Student: The target is a DUF3562 domain-containing protein from Paraburkholderia: MTTQNPVEVVHEIAASTNTAEETVSKMYAETLEAYKKDARILDYVPLLAAKRVRETLRAASQTVR

The starting minibinder is: QSLVDRLYRLARKVFKAQAKSSNPLSDTERRKAINIVNKVANIILKNAGKSEKAIKKLIKKYLRFALEKAPTRVAEVVFKIMDKFLQ

Tutor: All structures and binding outcomes here are computed predictions, not measurements.

Student: The starting binder is our template. Its Leu63 and Leu67 touch target Tyr44, and its Glu76 bonds with target Tyr35 and Arg52. Does changing leucine 63 to phenylalanine, leucine 67 to tyrosine and glutamate 76 to methionine strengthen binding?

Tutor: No, predicted binding is far weaker, with no reliable pose. Methionine cannot keep the salt bridge to Arg52, and the rings may crowd Tyr44.

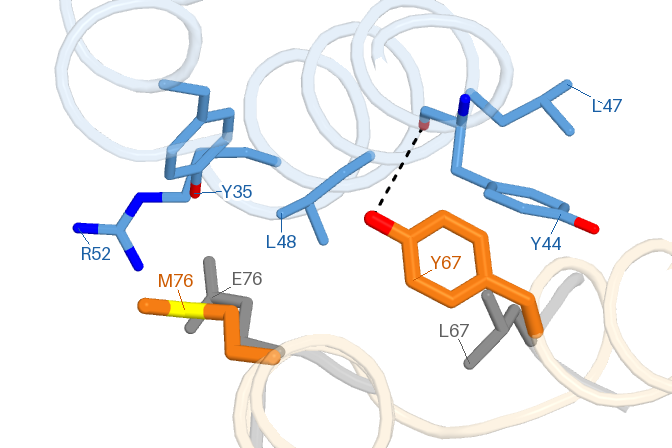
Leucine 67 to tyrosine and glutamate 76 to methionine, with old side chains gray, new ones orange, and target residues, including Tyr35 and Tyr44, blue. Dashes in these pictures mark polar contacts in a single prediction; the discussion ignores those that don't recur across predictions.

Student: Next come threonine 28 to lysine, arginine 64 to tyrosine, lysine 69 to serine and aspartate 83 to asparagine. Thr28 and Lys69 make little contact, Arg64 touches target Asp43 and Tyr44, and Asp83 hydrogen-bonds to the target backbone at Arg40 and Ile41. Would this hold more firmly?

Tutor: No, far less firmly in the prediction, and its placement is uncertain. Weakened backbone bonds are one possible cause.

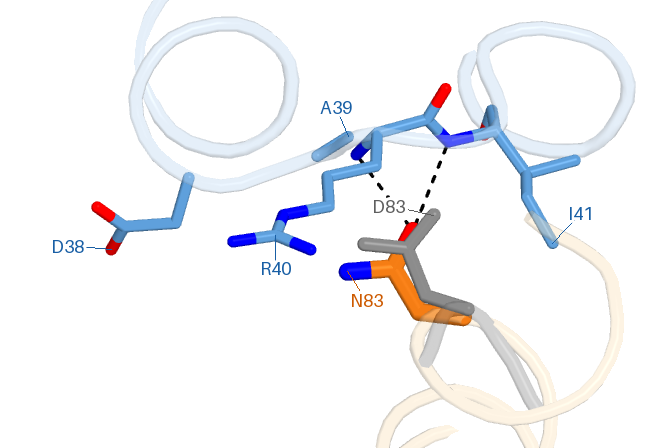
Aspartate 83 to asparagine, beside target Arg40 and Ile41.

Student: Binder Lys60 and Leu63 contact target Tyr44, while Glu68 meets target Leu47 and Lys51. Would lysine 60 to arginine, leucine 63 to glutamate and glutamate 68 to lysine loosen the grip?

Tutor: Yes, the modelled grip loosens. Those contacts persist, but binder Arg64 loses its hydrogen bond to target Asp43. Glutamate may also suit the Tyr44 ring less than leucine does.

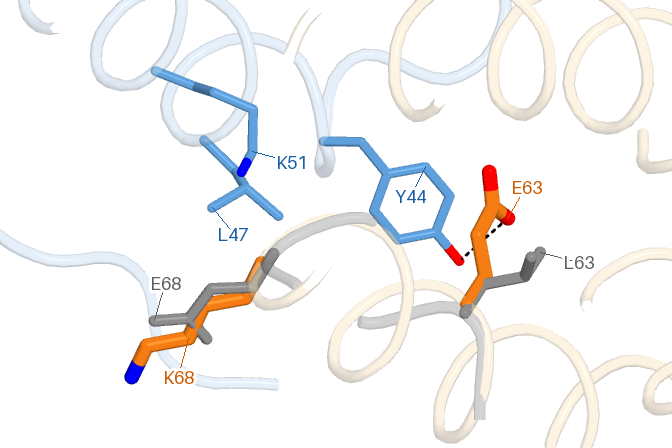
Glutamate 68 to lysine and leucine 63 to glutamate, with target Tyr44, Leu47 and Lys51.

Student: Binder Phe79 nestles among target Ala39, Tyr44 and Leu48, near the target loop that Asp83 holds. Would phenylalanine 79 to isoleucine with aspartate 83 to tryptophan be preferred over the template?

Tutor: No, the template is predicted to bind far better. No clear pose emerges, but bulky tryptophan seems unlikely to reproduce aspartate's hydrogen bonds.

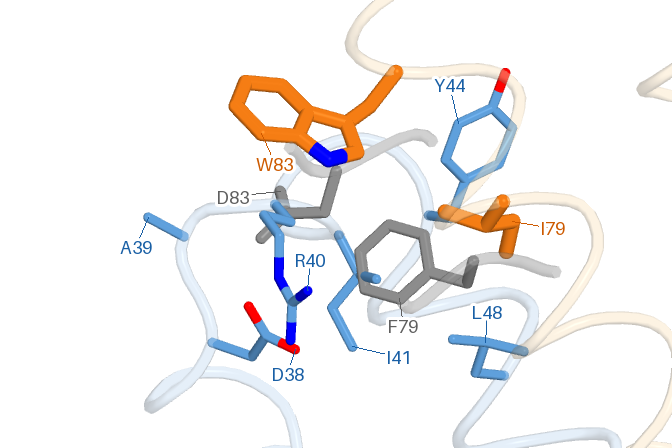
Phenylalanine 79 to isoleucine and aspartate 83 to tryptophan, near target Ala39, Arg40 and Tyr44.

Student: Take lysine 60 to glutamate and arginine 64 to glutamate, both at target Tyr44, plus aspartate 83 to leucine at the loop. Stronger or weaker?

Tutor: Much weaker, by prediction, with no dependable pose. Leucine's side chain cannot hydrogen-bond, and the glutamates may repel target Asp43.

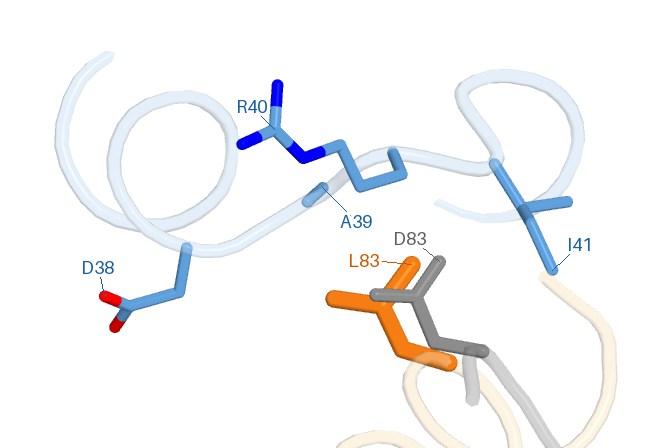
Aspartate 83 to leucine, beside target Arg40 and Ile41.

Student: What about leucine 63 to isoleucine, glutamate 68 to tyrosine, threonine 72 to aspartate and methionine 82 to arginine? The first two positions touch target Tyr44 and Leu47 respectively, Thr72 rests against target Lys51 and Arg52, and Met82 grazes target Ile41. Better or worse?

Tutor: Far worse, the prediction suggests. Without a trustworthy pose, contacts cannot identify the cause.

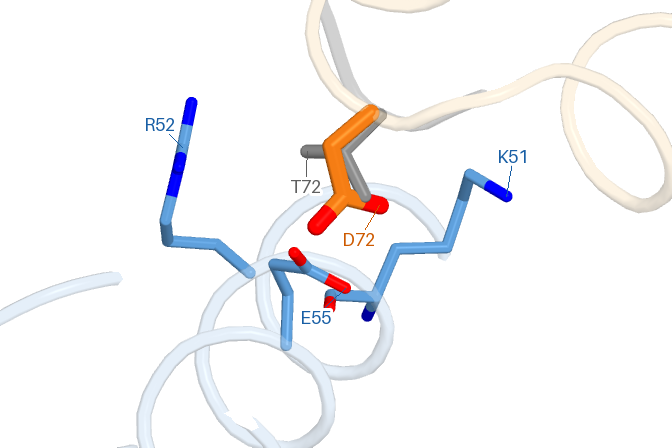
Threonine 72 to aspartate, overlaid on the template's pose, near target Lys51, Arg52 and Glu55.

Student: Does binding strengthen with leucine 63 to methionine and phenylalanine 79 to isoleucine, both against target Tyr44, plus threonine 72 to histidine, in the binder loop touching target Lys51 and Arg52?

Tutor: No, computed binding drops sharply and the pose is unresolved. Both designs with Ile79 fare badly, so perhaps a branched side chain cannot replace that flat ring.

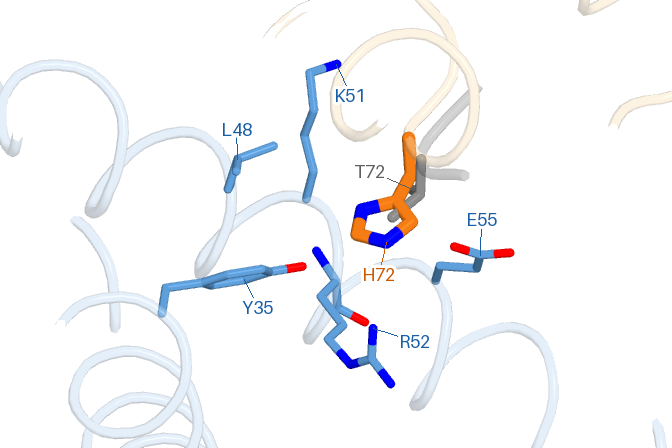
Threonine 72 to histidine, near target Lys51, Arg52 and Glu55.

Student: On the binder's fourth helix, Ala75 touches target Lys51 and Leu86 touches target Ile41. Would alanine 75 to leucine with leucine 86 to tyrosine hold more firmly?

Tutor: No, the expected hold is much weaker, with no convincing placement. Either larger side chain might crowd the interface.

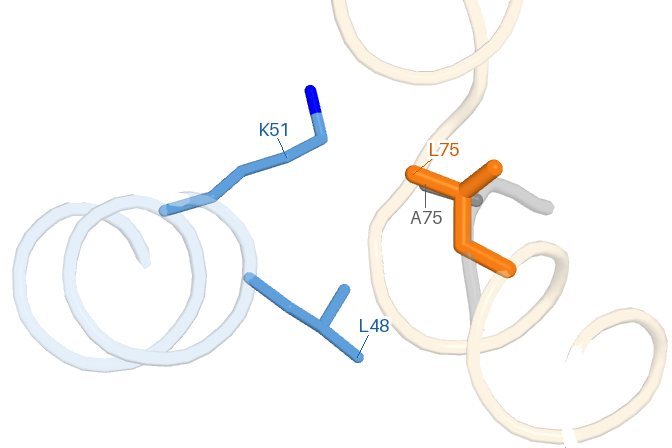
Alanine 75 to leucine, beside target Leu48 and Lys51.

Student: Suppose leucine 63 to glutamate and glutamate 68 to lysine, at target Tyr44 and Leu47, accompany aspartate 83 to asparagine at the target loop. Would the binder lose grip?

Tutor: Yes, its predicted grip loosens greatly, leaving no settled pose. The earlier design with Glu63 and Lys68 keeps its pose, which casts suspicion on Asn83, although position 60 also differs.

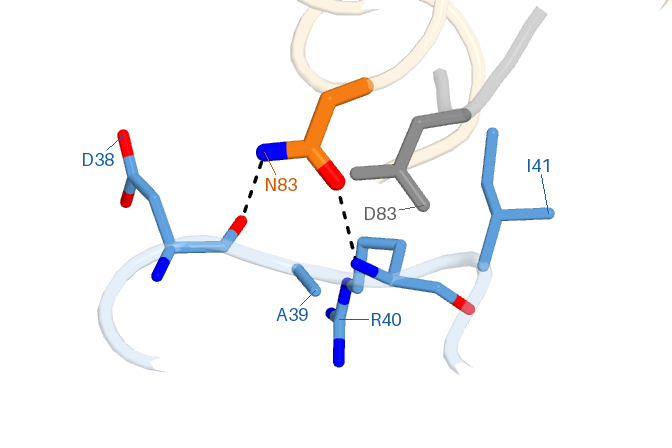
Aspartate 83 to asparagine, with target Asp38 through Ile41.

Student: Binder Lys61 makes no lasting contact, Pro71 brushes target Lys51, and Phe79 meets target Ala39, Tyr44 and Leu48. Would lysine 61 to isoleucine, proline 71 to lysine and phenylalanine 79 to tyrosine be preferred?

Tutor: No, the template is expected to bind better. Tyr79 keeps the packing and adds a hydrogen bond to target Ile41's backbone, so contacts don't explain the decline. Losing proline might loosen the binder's loop.

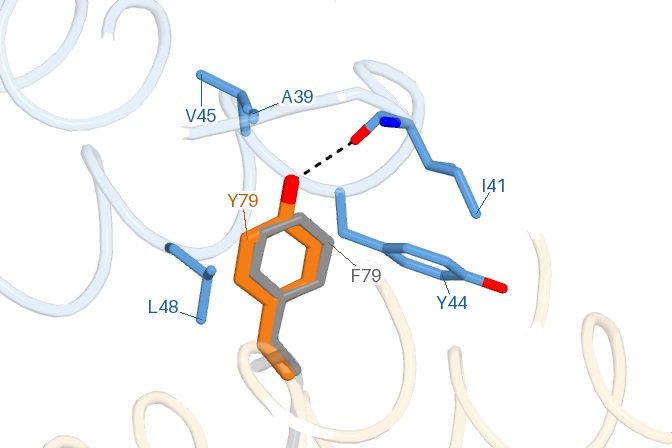
Phenylalanine 79 to tyrosine, among target Ala39, Ile41, Tyr44 and Leu48.

Student: On the binder's third helix, Ile59 has no regular partner, while Arg64 bonds to target Asp43's backbone and touches Tyr44. Is isoleucine 59 to valine with arginine 64 to tyrosine stronger or weaker?

Tutor: Stronger, as modelled, and this becomes the template. Tyr64 trades the hydrogen bond for packing against target Met1, Tyr44 and Leu47. Val59 stays off the interface, so the ring is the likelier contributor, though it does not rescue the earlier design containing Asn83.

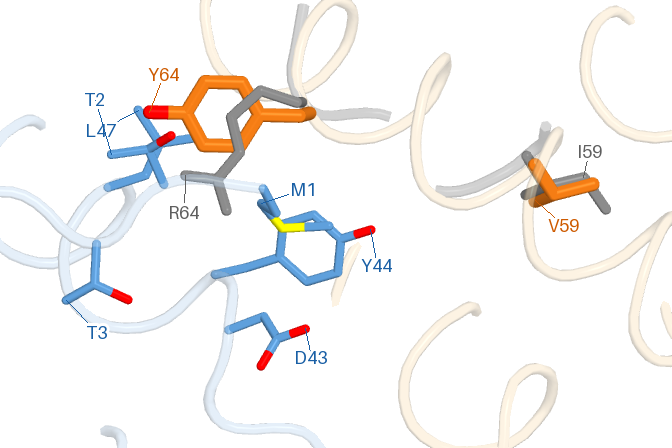
Arginine 64 to tyrosine and isoleucine 59 to valine, with target Met1, Tyr44 and Leu47.

Student: Binder Glu68 touches target Leu47 and makes a backbone hydrogen bond with Lys51, while Ala75 now only skims target Leu48 and Lys51. Is binding better or worse after glutamate 68 to leucine and alanine 75 to aspartate?

Tutor: Neither, it is predicted to be similar, so the template stays. Asp75 gains packing with Leu48 and a salt bridge to Lys51, but position 68 loses its hydrogen bond and binder Thr72 leaves target Arg52. Gains and losses may cancel.

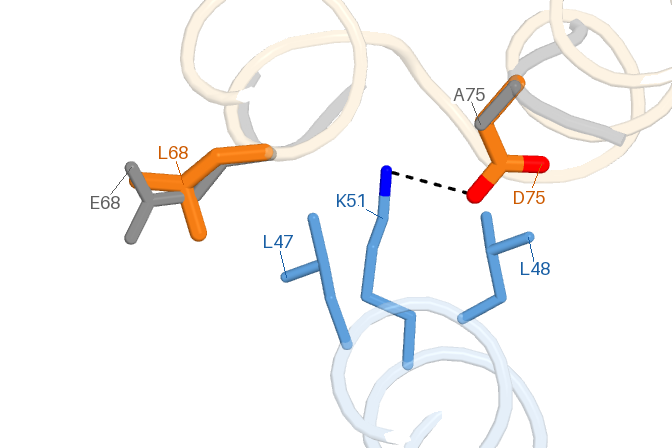
Glutamate 68 to leucine and alanine 75 to aspartate, with target Leu47, Leu48 and Lys51.

Student: Consider tyrosine 64 to valine, alanine 75 to arginine, glutamate 76 to arginine and leucine 86 to methionine. Their respective target neighbours include Tyr44, Lys51, Arg52 and Ile41. Does this strengthen binding?

Tutor: No, computed binding is far weaker, without a credible pose. The arginines probably repel Lys51 and Arg52, and valine offers less packing surface than tyrosine.

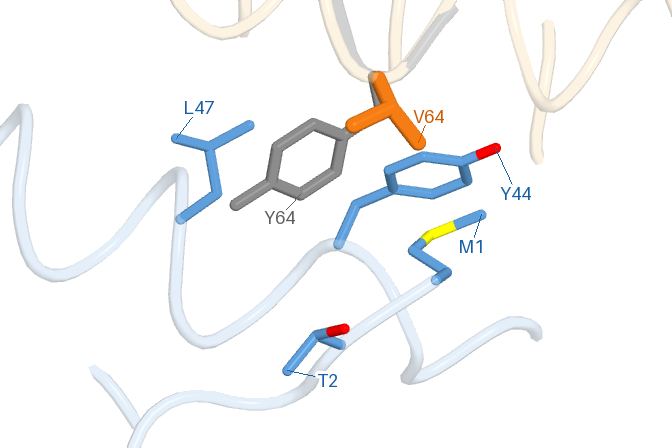
Tyrosine 64 to valine, overlaid on the template's pose, near target Met1, Tyr44 and Leu47.

Student: Would lysine 60 to arginine at target Tyr44, glutamate 68 to leucine at target Leu47 and Lys51, and aspartate 83 to glutamine at the target loop give a firmer hold?

Tutor: No, a far weaker one is predicted. Positions 60 and 68 keep their contacts, but Gln83 bonds to the backbone of target Asp38 and Arg40 instead of Arg40 and Ile41. The longer, neutral side chain seems to fit this loop poorly.

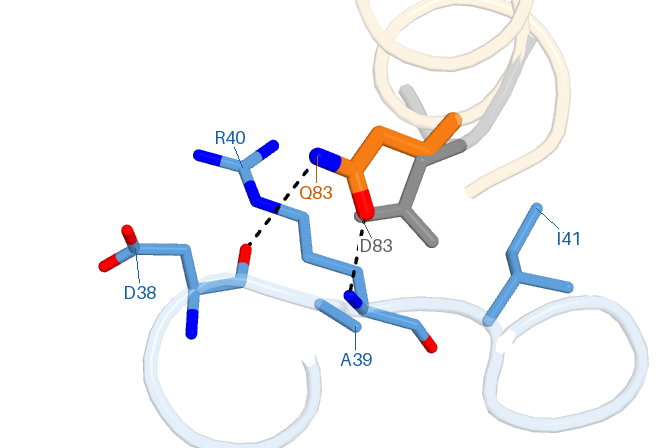
Aspartate 83 to glutamine, with target Asp38 through Ile41.

Student: Would lysine 60 to arginine, again at target Tyr44, and threonine 72 to proline, against target Lys51 and Arg52, cost any grip?

Tutor: Yes, the modelled grip loosens. Arg60 keeps its backbone bond, while Pro72 touches target Glu55 instead of those basic residues. Losing that packing without compensation may be the cost.

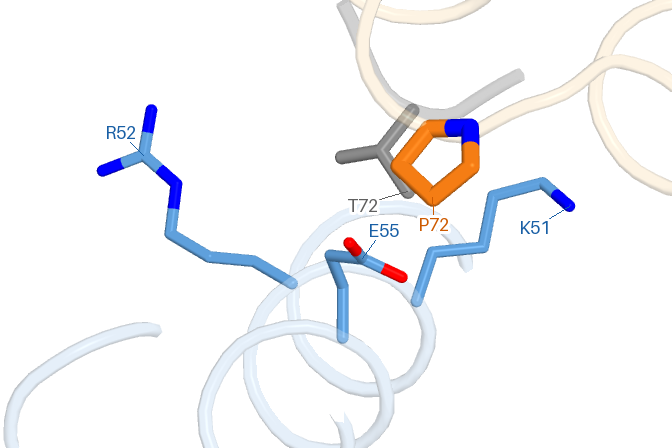
Threonine 72 to proline, near target Lys51, Arg52 and Glu55.

Student: Binder Leu67 and Phe79 both touch target Tyr44, and Thr72 meets target Lys51 and Arg52. Would leucine 67 to serine, threonine 72 to asparagine and phenylalanine 79 to tyrosine be preferred?

Tutor: No, the prediction strongly favors the template and cannot place this design reliably. Small, polar serine probably strips hydrophobic cover from Tyr44.

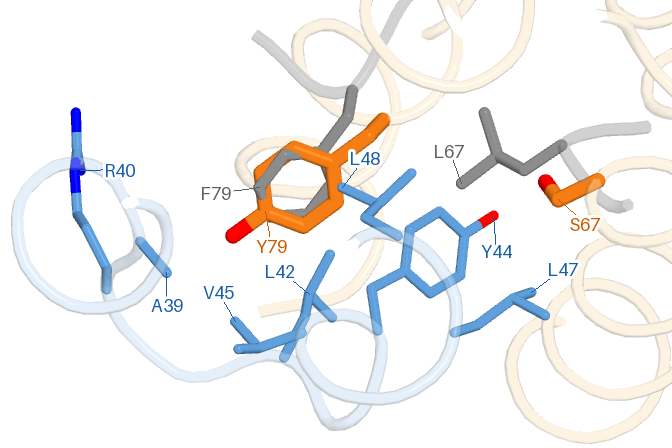
Phenylalanine 79 to tyrosine and leucine 67 to serine, around target Tyr44, Leu47 and Leu48.

Student: Now take lysine 60 to arginine, phenylalanine 65 to tyrosine, arginine 73 to glycine and alanine 75 to aspartate. Lys60 bonds to target Tyr44, Phe65 lacks a steady partner, Arg73 grazes target Arg52, and Ala75 skims target Leu48 and Lys51. Stronger or weaker?

Tutor: Stronger in the prediction, and all four enter the template. Asp75 packs against Leu48 and forms a salt bridge with Lys51, which binder Thr72 stops touching. The other three substitutions leave their contacts unchanged. Charge pairing plausibly helps, though no design isolates it.

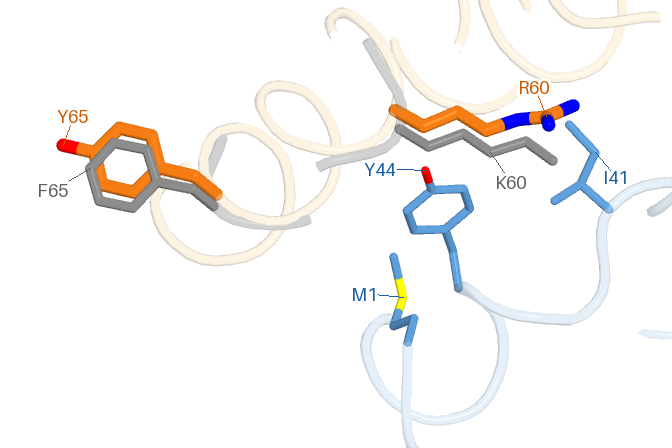
Lysine 60 to arginine and phenylalanine 65 to tyrosine, with target Met1, Ile41 and Tyr44.

Student: Binder Thr72 now touches target Arg52 and Glu55, while Leu63 and Phe79 still meet target Tyr44. Is binding better or worse after leucine 63 to isoleucine, threonine 72 to proline and phenylalanine 79 to histidine?

Tutor: Better, as computed, making this the template. Ile63 keeps Tyr44, Pro72 keeps only Glu55, and His79 retains target Tyr44 and Leu48 but leaves Ala39. Binder Lys84 gains contact with target Arg40, and Asp75 adds a salt bridge to target Arg52, despite nearing the like-charged Glu55. That bridge may explain why proline is tolerated here.

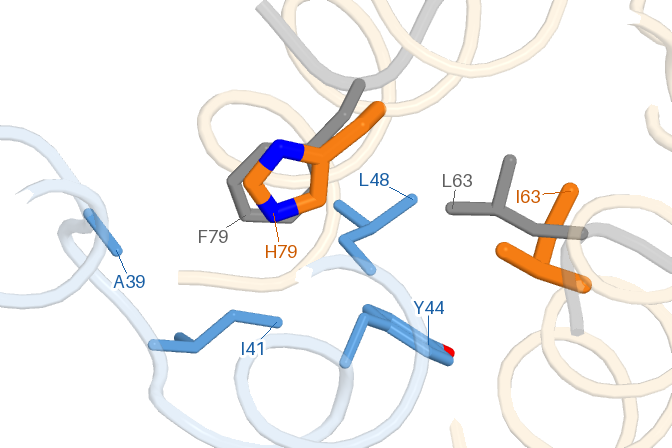
Phenylalanine 79 to histidine and leucine 63 to isoleucine, with target Ala39, Tyr44 and Leu48.

Student: Binder Val59 remains off the interface, and Asp83 still bonds to the target loop. Does valine 59 to phenylalanine with aspartate 83 to leucine strengthen binding?

Tutor: No, predicted binding is far weaker. Phe59 finds no stable partner, and Leu83 touches target Ala39 and Ile41 without hydrogen bonds. Binder Lys84 and Leu86 also lose contact with target Arg40 and Tyr44 respectively, suggesting that aspartate anchors this end of the helix.

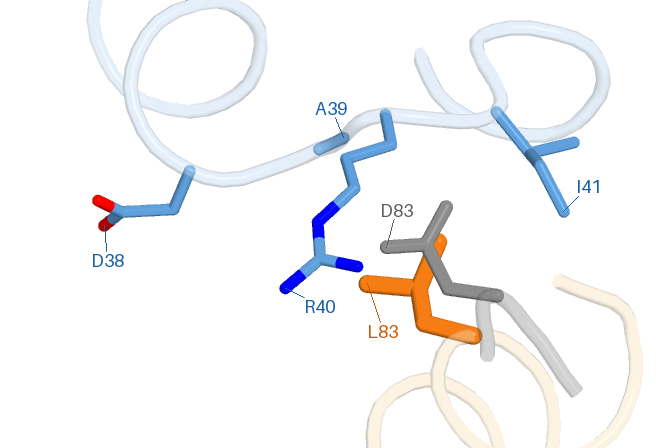
Aspartate 83 to leucine, with target Asp38 through Ile41.

Student: Which design is best overall?

Tutor: The current template, which has a confidently modelled interface and far better predicted binding than the start. It carries Val59, Arg60, Ile63, Tyr64, Tyr65, Pro72, Gly73, Asp75 and His79: QSLVDRLYRLARKVFKAQAKSSNPLSDTERRKAINIVNKVANIILKNAGKSEKAIKKLVRKYIYYALEKAPPGVDEVVHKIMDKFLQ

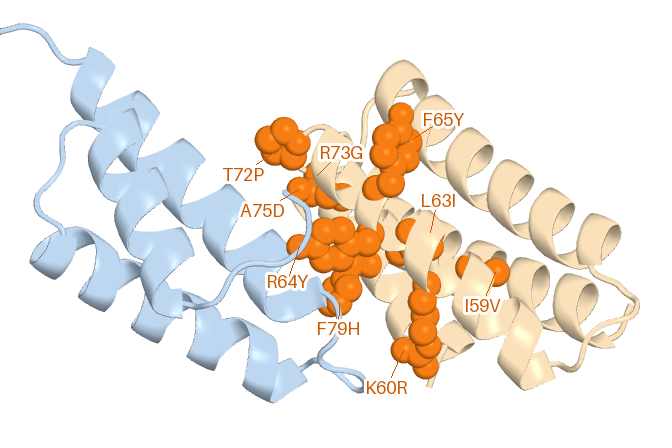
The final complex, with the target pale blue, the binder pale orange and substituted side chains as orange spheres.

Student: What does this target want from a binder?

Tutor: The predictions favor hydrophobic packing around target Tyr44, Leu47 and Leu48, using aliphatic side chains at binder positions 63 and 67 and rings at 64 and 79. They also favor acids at 75 and 76, facing target Lys51 and Arg52, with Glu76 also bonding to target Tyr35. In the final model, binder Arg60 pairs with target Asp43, and binder Leu86 covers target Ile41.

Most consistently, they favor binder Asp83 against the backbone of target Arg40 and Ile41, since every design replacing it fares far worse. They also disfavor designs with arginines at 75 and 76, glutamate at 63, serine at 67 or isoleucine at 79. Because the substitutions always come in groups, each preference remains an inference.